# Reading a helical surface: what a nanobody needs to hold a tetratricopeptide repeat protein

What are we trying to bind? The target is a tetratricopeptide repeat protein from an unclassified Pseudomonas, and the stretch used here may be only one domain of it. Repeats of this family are pairs of packed helices, and they often serve as docking surfaces for other proteins.

Target sequence: MVCPHFSTAQNVWVYNDLGFYLAEGGRDELALKFYRGVEAVGKRTVLMLNIADSLWRLDRRDEAQRYYSQYRDAMSADGKAQKIPRRVVERSAIQGMKN

The binder is a nanobody, a single antibody domain that reaches its target mainly through three loops, CDR1, CDR2 and CDR3. Its residues are numbered straight along the chain, not by an antibody scheme.

Starting design: QVQLQESGGGLVQAGGSLRLSCAASGSFIGLRPMGWYRQAPGKEREFVATISVFGLTRYADSVKGRFTISRDNAKNTVYLQMNSLKPEDTAVYYCAVPDLFGPRDDDDVDYWGQGTQVTVSS

The predicted pose of the binder on its target:
């Protein structure tokens, strides 16, 4: 069994891909463990979106909002505001939304 | 560092097929997602397809059902099989190594190829 809390600069892509694969299969809690391992190596723009989407599906909306905001801010700082998905705009602006 | 070498472009009649190849070399390249983008004259570079190391794929809506991305990890090569080509597919096609695989076609690409021209005549 692969241990998700140990990631390095040489294997971040594999851990992210495994996280994404698990999230596609509906296992967002396990996906987050792999994503957190990638995050521990360093922040990455796409990673913020992957984490936010998993948190959103888990109904952890306040946590998701913070990651959507980080993604939005990073995209804007890189001059890519026009490429920000509509869900990011909506979910980063929603305050205190609960299921 | 990563080097990308594209091949397979050319002139083809509408309805025809082409297969693009991109041979990649560099540290850890076999652990990375790979993809294809294209840029038509006067337009922004646009996403075409990506493939993760585990075989997950994403396609632009405009190419779904006609294009297939695949990879041969033993050769560190990614392929784009393009079937049922249309004049609007005319573009320079770029091999790419994105930073991370994700649910969107955002353009955090770490390495670009030099591009190969695909021209589809009617």
């Amino acid at each position: 069994m692969v241990c998700p809390h140990f990631s390095t600069a040489q294997n971040v892509w594999v851990y992210n891909d495994l996280g994404f694969y698990l999230a596609e299969g509906g296992r967002d809690e396990l996906a987050l463990k792999f994503y957190r391992g990638v995050e521990a190596v360093g922040k990455r723009t796409v990673l913020m979106l992957n984490i936010a989407d998993s948190l959103w599906r888990l109904d952890r909306r306040d946590e998701a909002q913070r990651y959507y905001s980080q993604y939005r801010d990073a995209m804007s700082a890189d001059g890519k505001a026009q490429k920000i998905p509509r869900r990011v705009v909506e979910r980063s602006a929603i305050q205190g939304m609960k299921n | 560092q990563v080097q990308l070498q594209e091949s397979g472009g050319g002139l083809v009649q509408a309805g025809g097929s082409l297969r693009l190849s991109c041979a990649a070399s560099g540290s850890f390249i076999g652990l990375r997602p790979m993809g294809w983008y294209r840029q038509a004259p006067g337009k922004e570079r646009e996403f075409v397809a990506t493939i993760s190391v585990f075989g997950l794929t994403r396609y632009a809506d405009s190419v779904k059902g006609r294009f297939t991305i695949s990879r041969d990890n033993a050769k560190n090569t990614v392929y784009l099989q393009m079937n049922s080509l249309k004049p609007e597919d005319t573009a320079v096609y770029y091999c790419a190594v994105p930073d991370l695989f994700g649910p969107r076609d955002d353009d955090d690409v770490d390495y670009w190829g030099q591009g190969t021209q695909v021209t589809v005549s009617s």

Where does it sit? The starting design is modelled on a mostly helical face of the target. Trp13, Val14 and Phe20 offer apolar and aromatic surface, Asn16 and Asn50 offer polar groups, and Asp17 brings a negative charge. Around them lie the basic residues Arg44, Lys80 and Lys83. In the binder, CDR1 leans on Trp13, CDR2 gathers around Asp17, Phe20 and Tyr21, and CDR3 covers the rest.

Nothing here has been tested at the bench: the structures, and every verdict on binding, come from computation. Each candidate is compared with the best design so far.

## 1. Can positions 31 and 101 take more polar side chains?

Two swaps come together: leucine 31 to histidine in CDR1 and phenylalanine 101 to asparagine in CDR3. The pair is predicted to diminish binding, so the starting design stays in place. Leu31 packs against the target's Val14, whereas His31 moves to Trp13. Phe101 packs on Phe20; Asn101 gives that up for a hydrogen bond to Asp17, while the backbone bonds to Asn16 and Asn50 survive. Binder Pro103 also loses Phe20. Perhaps a small polar side chain is a poor replacement for an aromatic one beside Phe20, though the two swaps can't be separated.

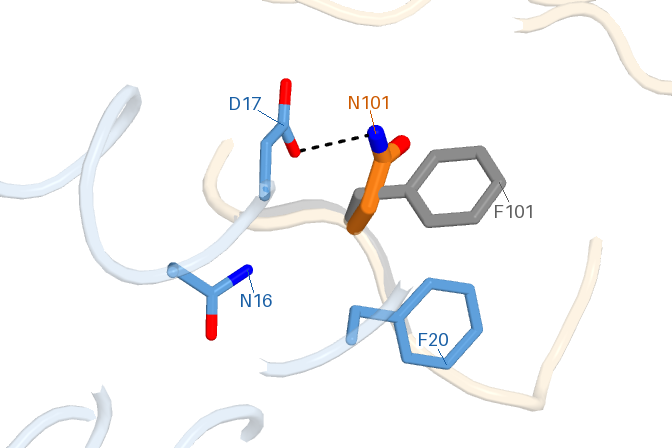
Phenylalanine 101 to asparagine, with the old side chain in gray, the new one in orange and the target's Asn16, Asp17 and Phe20 in blue. In every panel, a dashed line is a polar contact in that particular model; the discussion ignores those that don't recur across predictions.

## 2. What if CDR2 gets a large ring and CDR3 a longer chain?

Here serine 52 becomes phenylalanine and leucine 100 becomes methionine. Computed binding goes down sharply, and neither swap is kept. Ser52 is a small CDR2 residue resting on the target's Asp17; Leu100 is a CDR3 residue that reaches Trp13, Asn16, Arg44, Val46 and Leu47. The model finds no dependable placement for the new pair, so their contacts can't be read. One likely problem is the bulky, apolar ring of Phe52 facing a charged aspartate, but methionine may share the blame.

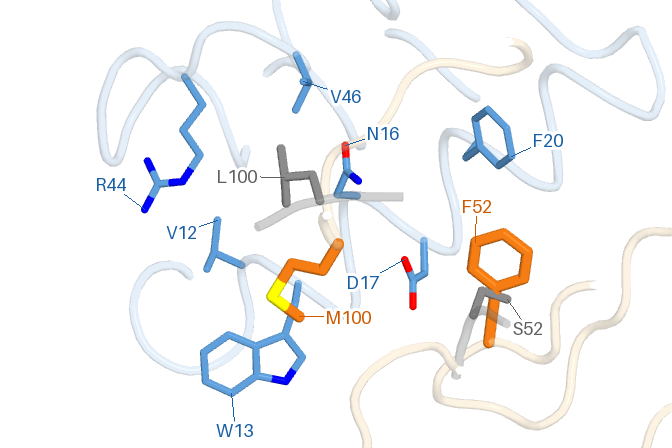
Serine 52 to phenylalanine and leucine 100 to methionine, near the target's Val12, Trp13, Asn16, Asp17, Phe20, Arg44 and Val46.

## 3. Does leucine 100 need its full length?

This candidate shortens leucine 100 to valine and turns proline 103 into tyrosine, both in CDR3. Predicted affinity is lower, and the starting design remains the one to beat. Val100 still meets Asn16, Arg44 and Val46 but no longer reaches Trp13 or Leu47, probably because its side chain is shorter. Tyr103 holds the same target neighbors as Pro103, Phe20 and Leu49. Elsewhere, Val53 lets go of Asp17 and Arg104 of Pro85. The loss at position 100 is the clearest clue, not a proof.

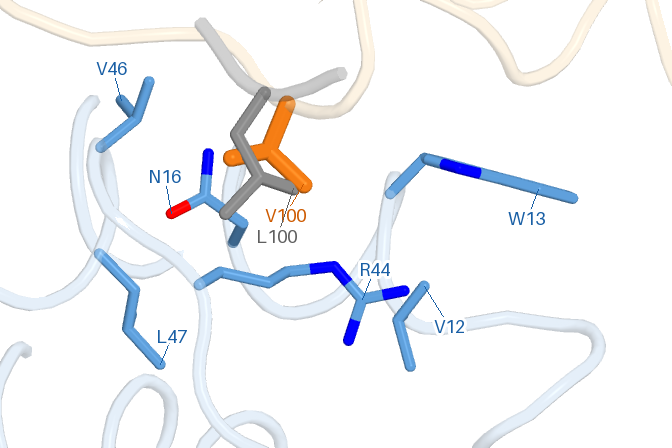
Leucine 100 to valine, with the target's Val12, Trp13, Asn16, Arg44, Val46 and Leu47.

## 4. Is the charge on arginine 32 useful?

Arginine 32 in CDR1 changes to leucine, and phenylalanine 101 again changes to asparagine. The combination is predicted to diminish binding strongly, and it is set aside. Arg32 lies against the target's Trp13, and Phe101 packs on Phe20. With both replaced, the modelled complex is too uncertain to show what the new side chains touch. Leucine removes a positive charge that can sit favorably against an aromatic ring, which may matter here, but Asn101 arrives in the same candidate.

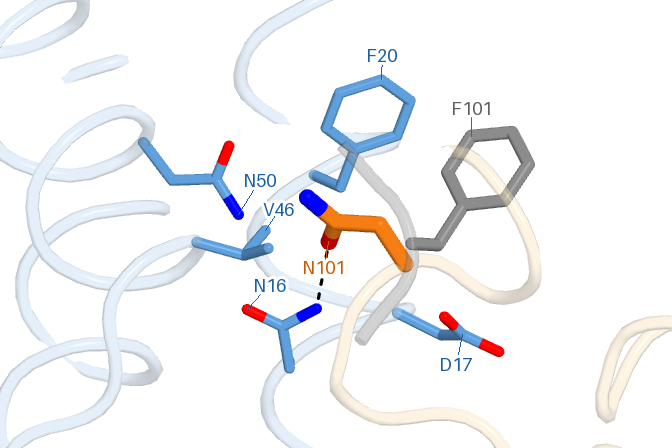
Phenylalanine 101 to asparagine, near the target's Asn16, Asp17, Phe20, Val46 and Asn50.

## 5. What happens when all three loops change at once?

The swaps are proline 33 to threonine in CDR1, phenylalanine 54 to asparagine in CDR2 and proline 103 to isoleucine in CDR3. Computed binding falls a long way, and the starting design carries on. Before the change, Pro33 packs on Trp13, Phe54 on Val14, Asp17 and Leu18, and Pro103 on Phe20 and Leu49. Afterward the model can't place the three replacements reliably. Isoleucine is apolar, as proline is, but lacks its rigidity, so a looser CDR3 is one possible cause among three.

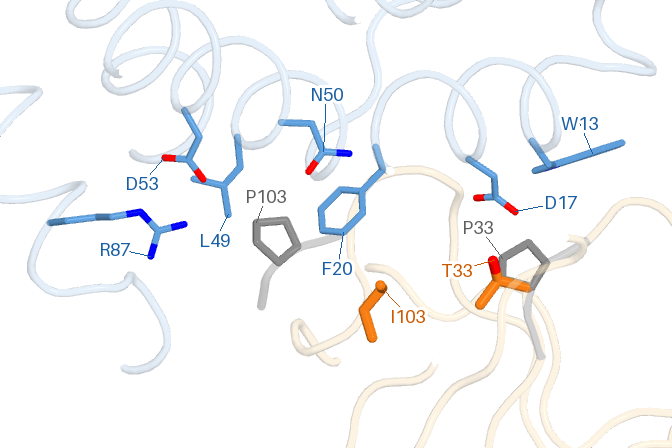
Proline 33 to threonine and proline 103 to isoleucine, laid onto the earlier design's pose, with the target's Trp13, Asp17, Phe20, Leu49, Asn50, Asp53 and Arg87.

## 6. Can CDR3 trade its charges for apolar bulk?

Three CDR3 swaps arrive together: aspartate 99 to tryptophan, phenylalanine 101 to asparagine and arginine 104 to leucine. Binding is predicted to be much weaker, so none is carried forward. Asp99 forms a salt bridge with the target's Arg44, and its backbone bonds to Trp13. Arg104 rests on Leu49 and Pro85. No trustworthy pose shows what takes over. Tryptophan has no negative charge to offer Arg44, which plausibly hurts, although the trio can't be untangled.

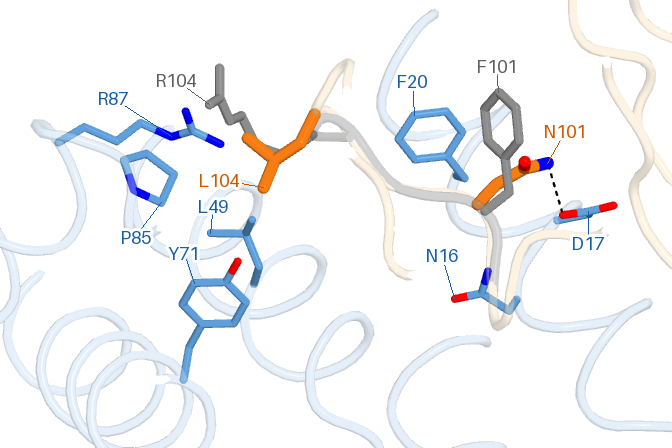
Phenylalanine 101 to asparagine and arginine 104 to leucine, near the target's Asn16, Asp17, Phe20, Leu49, Tyr71, Pro85 and Arg87.

## 7. Do residues at the edge of CDR1 matter?

Phenylalanine 28 becomes isoleucine, and its neighbor isoleucine 29 becomes valine. Together they are predicted to boost binding, and this candidate becomes the best design so far. Oddly, Phe28 gives up its packing on the target's Gln10 and Trp13, and neither new side chain holds a lasting contact. The gains lie in CDR2: Ser52 hydrogen-bonds to Asp17, the backbone of Phe54 does so too, and Val53 packs on Trp13. Smaller side chains in CDR1 may let CDR2 settle better, but the contacts alone don't prove it.

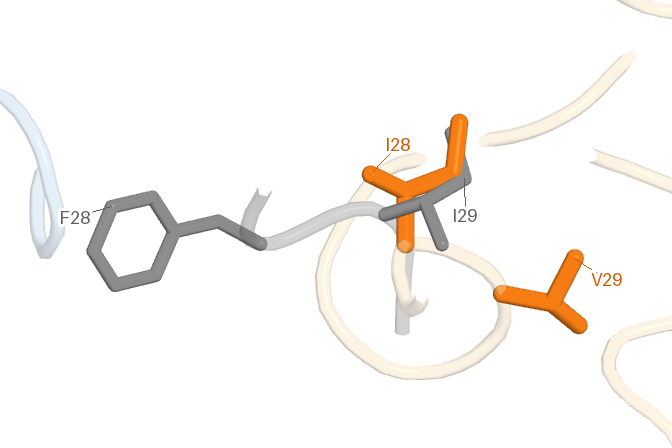
Phenylalanine 28 to isoleucine and isoleucine 29 to valine, with the old binder laid onto the new pose and no target residue close enough to be drawn.

## 8. Is a different aromatic ring welcome at 101?

Valine 53 in CDR2 changes to phenylalanine, and phenylalanine 101 in CDR3 to tyrosine. Predicted affinity is lower, and the best design so far is unchanged. Tyr101 looks like a faithful stand-in, keeping the backbone bonds to Asn16 and Asn50 and the packing on Phe20. The visible damage is in the other loops. Phe53 keeps only its backbone bond to Asp17, losing the packing on Trp13 and Asp17; Ser52 and Phe54 lose their bonds to Asp17, and Pro33 leaves Trp13. The larger residue at 53 may disturb CDR2, yet Tyr101 isn't cleared by this test.

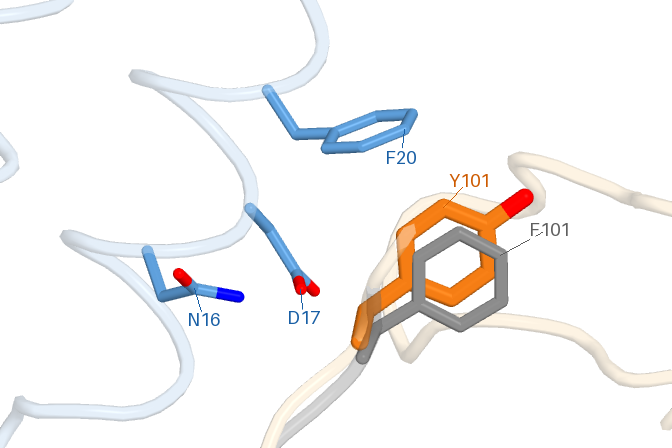
Phenylalanine 101 to tyrosine, near the target's Asn16, Asp17 and Phe20.

## 9. Can aspartate 99 be replaced by something apolar?

The candidate carries serine 52 to histidine, aspartate 99 to methionine and glycine 102 to asparagine. Computed binding drops heavily, and all three swaps are dropped. In the best design so far, Ser52 hydrogen-bonds to Asp17, Asp99 pairs with Arg44, and Gly102 makes only light contact with Phe20, Val46 and Asn50. The new arrangement is too poorly defined to read. Methionine is uncharged, so the salt bridge to Arg44 can't persist; that is a reasonable suspect, with two others present.

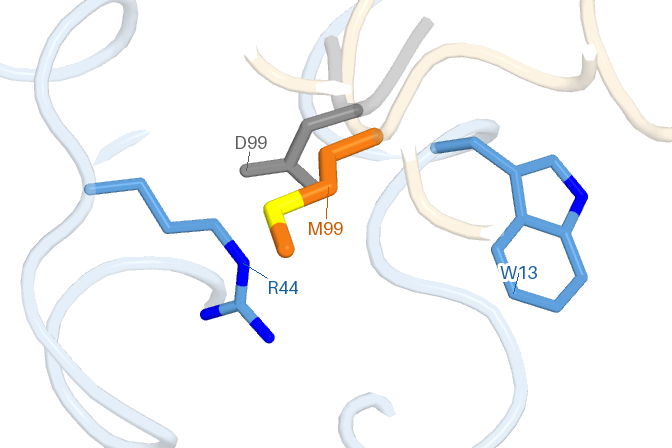
Aspartate 99 to methionine, with the target's Trp13 and Arg44.

## 10. Can new polar contacts pay for lost packing?

Leucine 100 shrinks to serine while glycine 102 grows to glutamine, both in CDR3. Predicted binding hardly moves, so the best design so far keeps its place. Leu100's broad packing is gone, and Ser100 only grazes Asn16, Asp17 and Val46. Gln102, however, hydrogen-bonds to Asn16 and Asn50 and packs on Phe20, while Phe101 adds contacts with Asp17. In CDR2, Ser52 and Val53 lose their bonds to Asp17. Probably the polar glutamine offsets much of what the small serine gives up, leaving the sum near zero.

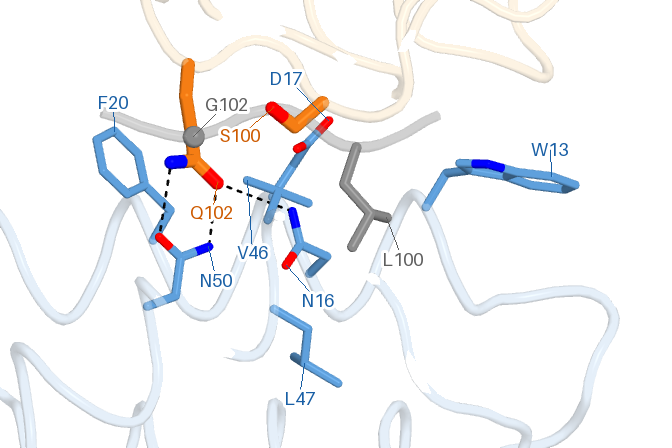
Leucine 100 to serine and glycine 102 to glutamine, near the target's Trp13, Asn16, Asp17, Phe20, Val46, Leu47 and Asn50.

## 11. What do a wider ring in CDR2 and a stiffer CDR3 do?

Phenylalanine 54 becomes tryptophan and glycine 102 becomes proline. This pair is predicted to diminish binding, and it goes no further. Trp54 reproduces the contacts of Phe54, with packing on Asp17 and Leu18 and a backbone bond to Asp17. Pro102 now packs on Phe20, but neighboring Pro103 loses both Phe20 and Leu49, Asp108 loses its salt bridge with Lys80, and Arg104 comes near the like-charged Arg87. Rigid proline in place of flexible glycine may well be what shifts CDR3, though Trp54 isn't excluded.

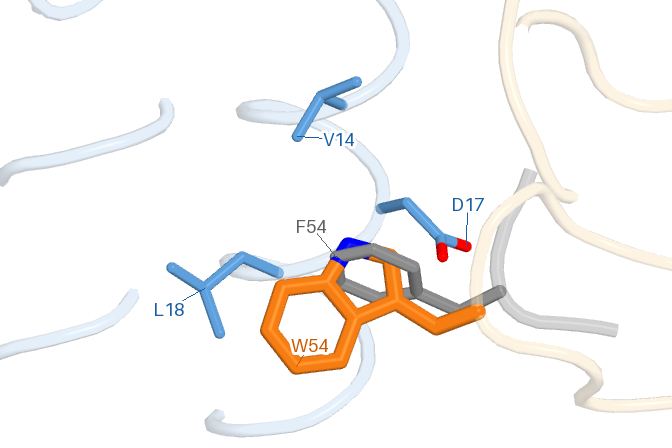
Phenylalanine 54 to tryptophan, near the target's Val14, Asp17 and Leu18.

## 12. How much side chain does CDR2 need?

Leucine 31 changes to tyrosine in CDR1, while in CDR2 phenylalanine 54 changes to proline and leucine 56 to glycine. The three together send computed binding steeply down, and the best design so far stands. Leu31 has only a faint touch on Trp13, so less is at stake there. Phe54 engages Asp17 and Leu18, and Leu56 packs on Phe20 and Tyr21. The model gives no firm position for the replacements. Glycine has no side chain with which to cover those two rings, a likely but unisolated cost.

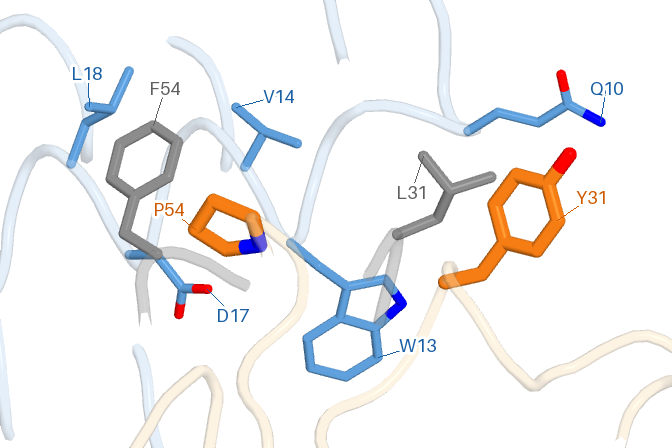
Leucine 31 to tyrosine and phenylalanine 54 to proline, near the target's Gln10, Trp13, Val14, Asp17 and Leu18.

## 13. Can gentler changes in three loops work together?

Arginine 32 becomes lysine, phenylalanine 54 becomes threonine, and aspartate 106 in CDR3 becomes asparagine. Predicted affinity is higher, and the trio is carried forward as the best design so far. Lys32 still packs on Trp13, despite sitting near the like-charged Arg44. Thr54 adds a hydrogen bond to Asp17 beside the backbone one and packs on Val14. Asn106 keeps its bond to Tyr71 and gains packing on Val46 and Leu49. Val53 loses its grip on Asp17, and Pro33 leaves Trp13. Small, polar threonine probably suits the acidic Asp17, but credit belongs to the group.

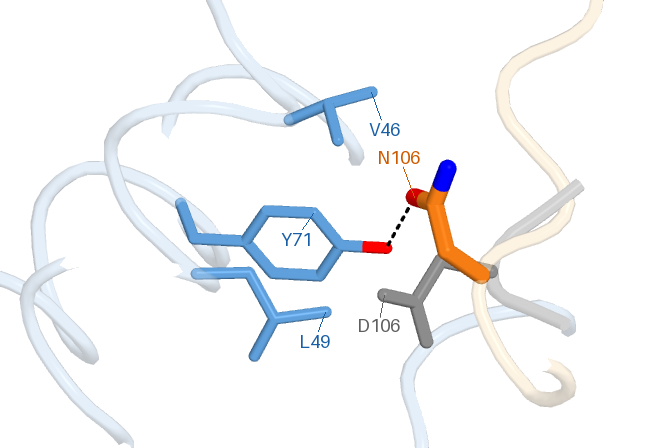
Aspartate 106 to asparagine, with the old binder laid onto the new pose and the target's Val46, Leu49 and Tyr71.

## 14. Will histidine do at 32, and lysine at 102?

Lysine 32 in CDR1 changes to histidine, and glycine 102 in CDR3 to lysine. Binding is predicted to suffer badly, so both swaps are left behind. Lys32 packs on Trp13, while Gly102 lightly touches Phe20, Val46 and Asn50. What the new residues would do is unclear, because the modelled pose isn't reliable. Histidine is shorter than lysine and often uncharged, so it may serve Trp13 less well; the long, charged Lys102 in a tight spot is an equally open suspect.

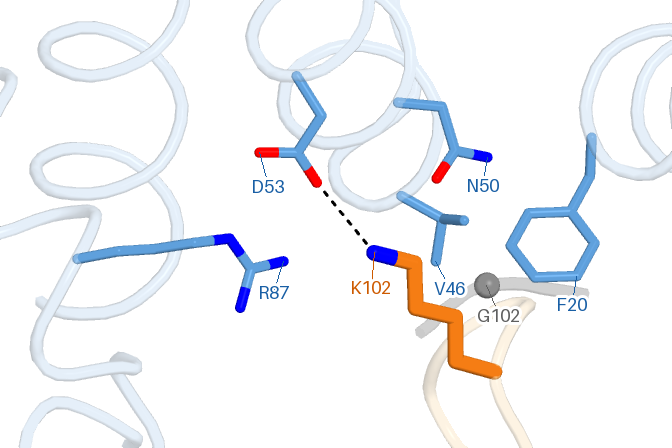
Glycine 102 to lysine, near the target's Phe20, Val46, Asn50, Asp53 and Arg87.

## 15. Can phenylalanine return to position 28?

Isoleucine 28 goes back to phenylalanine, this time beside Val29, and valine 53 becomes tyrosine. The two are predicted to boost binding, and they enter the best design so far. The contacts explain little of this. Phe28 has no lasting contact with the target, and Tyr53, like Val53, merely brushes Asp17. Val29 now packs on Trp13, a sensible match of apolar surfaces that may help. Against it, Thr54 loses its backbone bond to Asp17, and Asn106 loses Leu49.

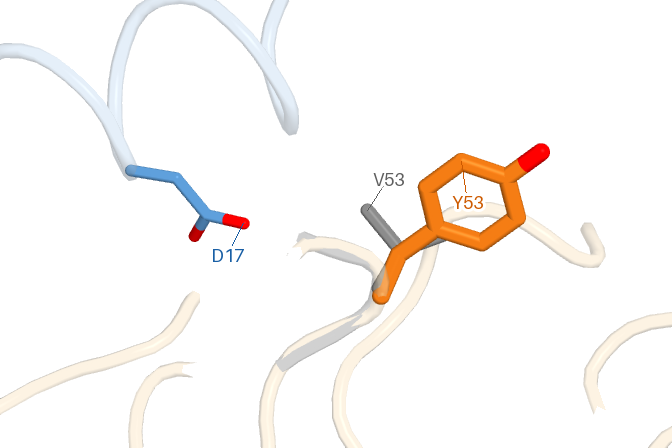
Valine 53 to tyrosine, with the target's Asp17.

## 16. Does leucine fill the place of phenylalanine 101?

Valine 29 in CDR1 changes to aspartate, and phenylalanine 101 in CDR3 to leucine. Computed binding goes down by a large margin, and the best design so far is kept. Leu101 holds Phe20 and the backbone bonds to Asn16 and Asn50, and even adds Asp17. Asp29 remains against Trp13. But Ser52 loses its hydrogen bond to Asp17, and Thr54 loses both its bond and its packing there. A negative charge at 29 seems less suited to Trp13 than apolar valine, though Leu101 may contribute too.

## 17. What if both loops give up a charged partner?

Arginine 58 in CDR2 becomes histidine, and aspartate 99 in CDR3 becomes glycine. The pair is predicted to weaken binding greatly, so neither is adopted. Arg58 packs on Phe20 and forms a salt bridge with Glu24; Asp99 does the same kind of pairing with Arg44. The replacements have no well-defined pose. Glycine can't offer a charge, and histidine carries a full one less often than arginine, so weakened charge pairing is the likely theme.

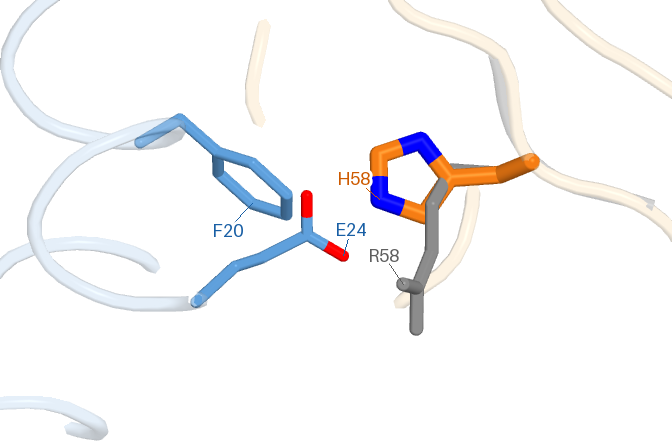
Arginine 58 to histidine, laid onto the earlier design's pose, with the target's Phe20 and Glu24.

## 18. Can three aromatic rings improve the fit?

Leucine 56 becomes tyrosine, proline 103 becomes phenylalanine, and aspartate 107 becomes tyrosine. Predicted affinity is far lower, and the best design so far holds. Leu56 packs on Asp17, Phe20 and Tyr21, Pro103 on Phe20 and Leu49, and Asp107 on the basic Lys83. The model can't say with confidence where the rings go. Three bulkier side chains may simply be too much for surfaces already filled, but no single one can be blamed.

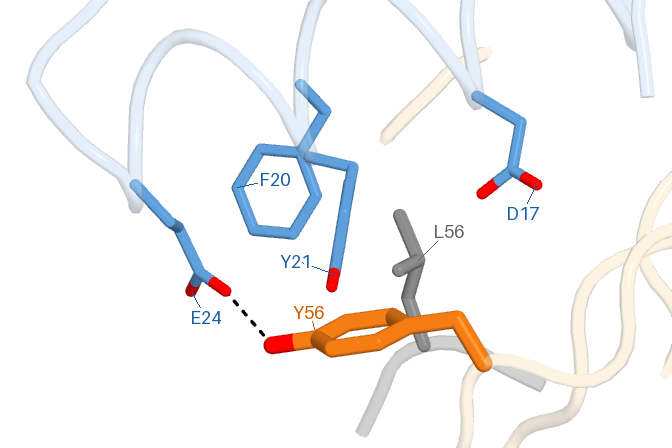
Leucine 56 to tyrosine, near the target's Asp17, Phe20, Tyr21 and Glu24.

## 19. What follows when charges are moved around?

Arginine 58 changes to asparagine, phenylalanine 101 to aspartate and aspartate 108 to serine. Together they are predicted to diminish binding severely, and none is retained. Arg58 pairs with Glu24, Phe101 packs on Phe20, and Asp108 forms a salt bridge with Lys80 while resting on Thr45 and Met75. The new contacts can't be read from so unsure a pose. Asparagine and serine are both uncharged, so two salt bridges should vanish, and Asp101 swaps an apolar ring for a charge.

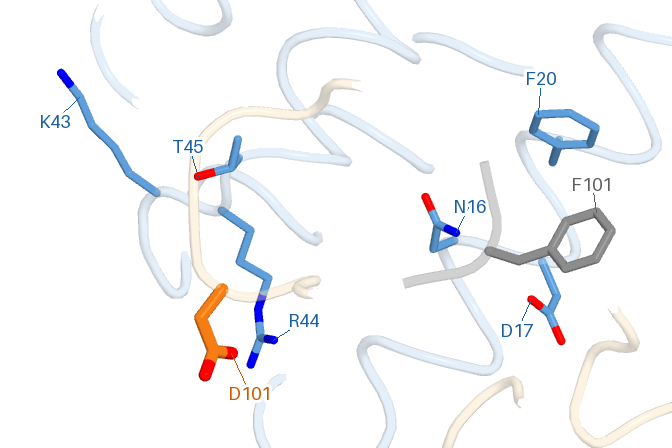
Phenylalanine 101 to aspartate, laid onto the earlier design's pose, with the target's Asn16, Asp17, Phe20, Lys43, Arg44 and Thr45.

## Where does this leave us?

The best design overall is the one that emerges from the fifteenth candidate. It differs from the start by valine 29, lysine 32, tyrosine 53, threonine 54 and asparagine 106, and its predicted affinity is far higher.

Final design: QVQLQESGGGLVQAGGSLRLSCAASGSFVGLKPMGWYRQAPGKEREFVATISYTGLTRYADSVKGRFTISRDNAKNTVYLQMNSLKPEDTAVYYCAVPDLFGPRDNDDVDYWGQGTQVTVSS

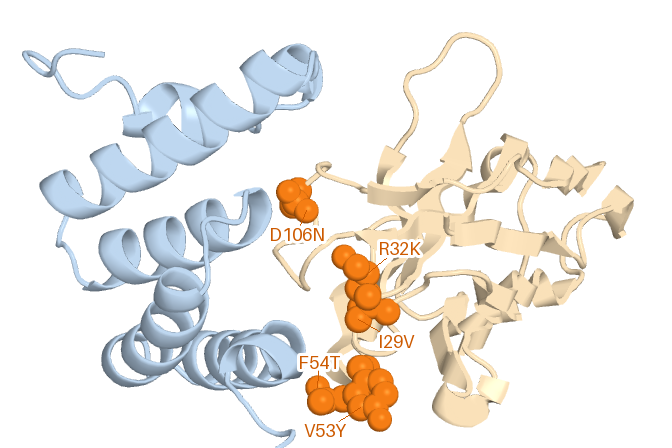
The whole final complex, with the target in pale blue, the binder in pale orange and the side chains that differ from the start as orange spheres.

## What does this target want from a binder?

Every candidate combines swaps, so these lessons are what the predictions favor, not isolated effects.

Around Trp13, they favor a small apolar residue at 29 and a long, positively charged one at 32. Lysine appears in an improved design, whereas leucine and histidine appear only in weaker ones. Around Asp17, they favor small polar side chains: serine at 52 and threonine at 54. Position 53 stays open, since phenylalanine accompanies a loss and tyrosine a gain.

Phe20 and Tyr21 call for leucine at 56, and Phe20 also for phenylalanine at 101. Asparagine, tyrosine, leucine and aspartate at 101 all come with weaker predictions, even when contacts there survive. Leucine at 100 spans Trp13 to Leu47; methionine and valine accompany losses, and serine breaks even only alongside glutamine 102. Proline at 103 is worth keeping, and glycine at 102 is the safe choice, with glutamine possibly tolerated.

The charges deserve respect. Aspartate 99 faces Arg44, arginine 58 faces Glu24, and aspartates 107 and 108 face Lys83 and Lys80; every candidate that replaces one of them is predicted to bind much less well. At 106, asparagine can bond to Tyr71 and pack on Val46.

What should a designer avoid? Removing charged partners, putting bulk beside Asp17 at position 52, and trading the apolar core of CDR3 for polar or charged groups. Above all, keep the doubt: these are computed preferences, and only an experiment can say whether the nanobody binds.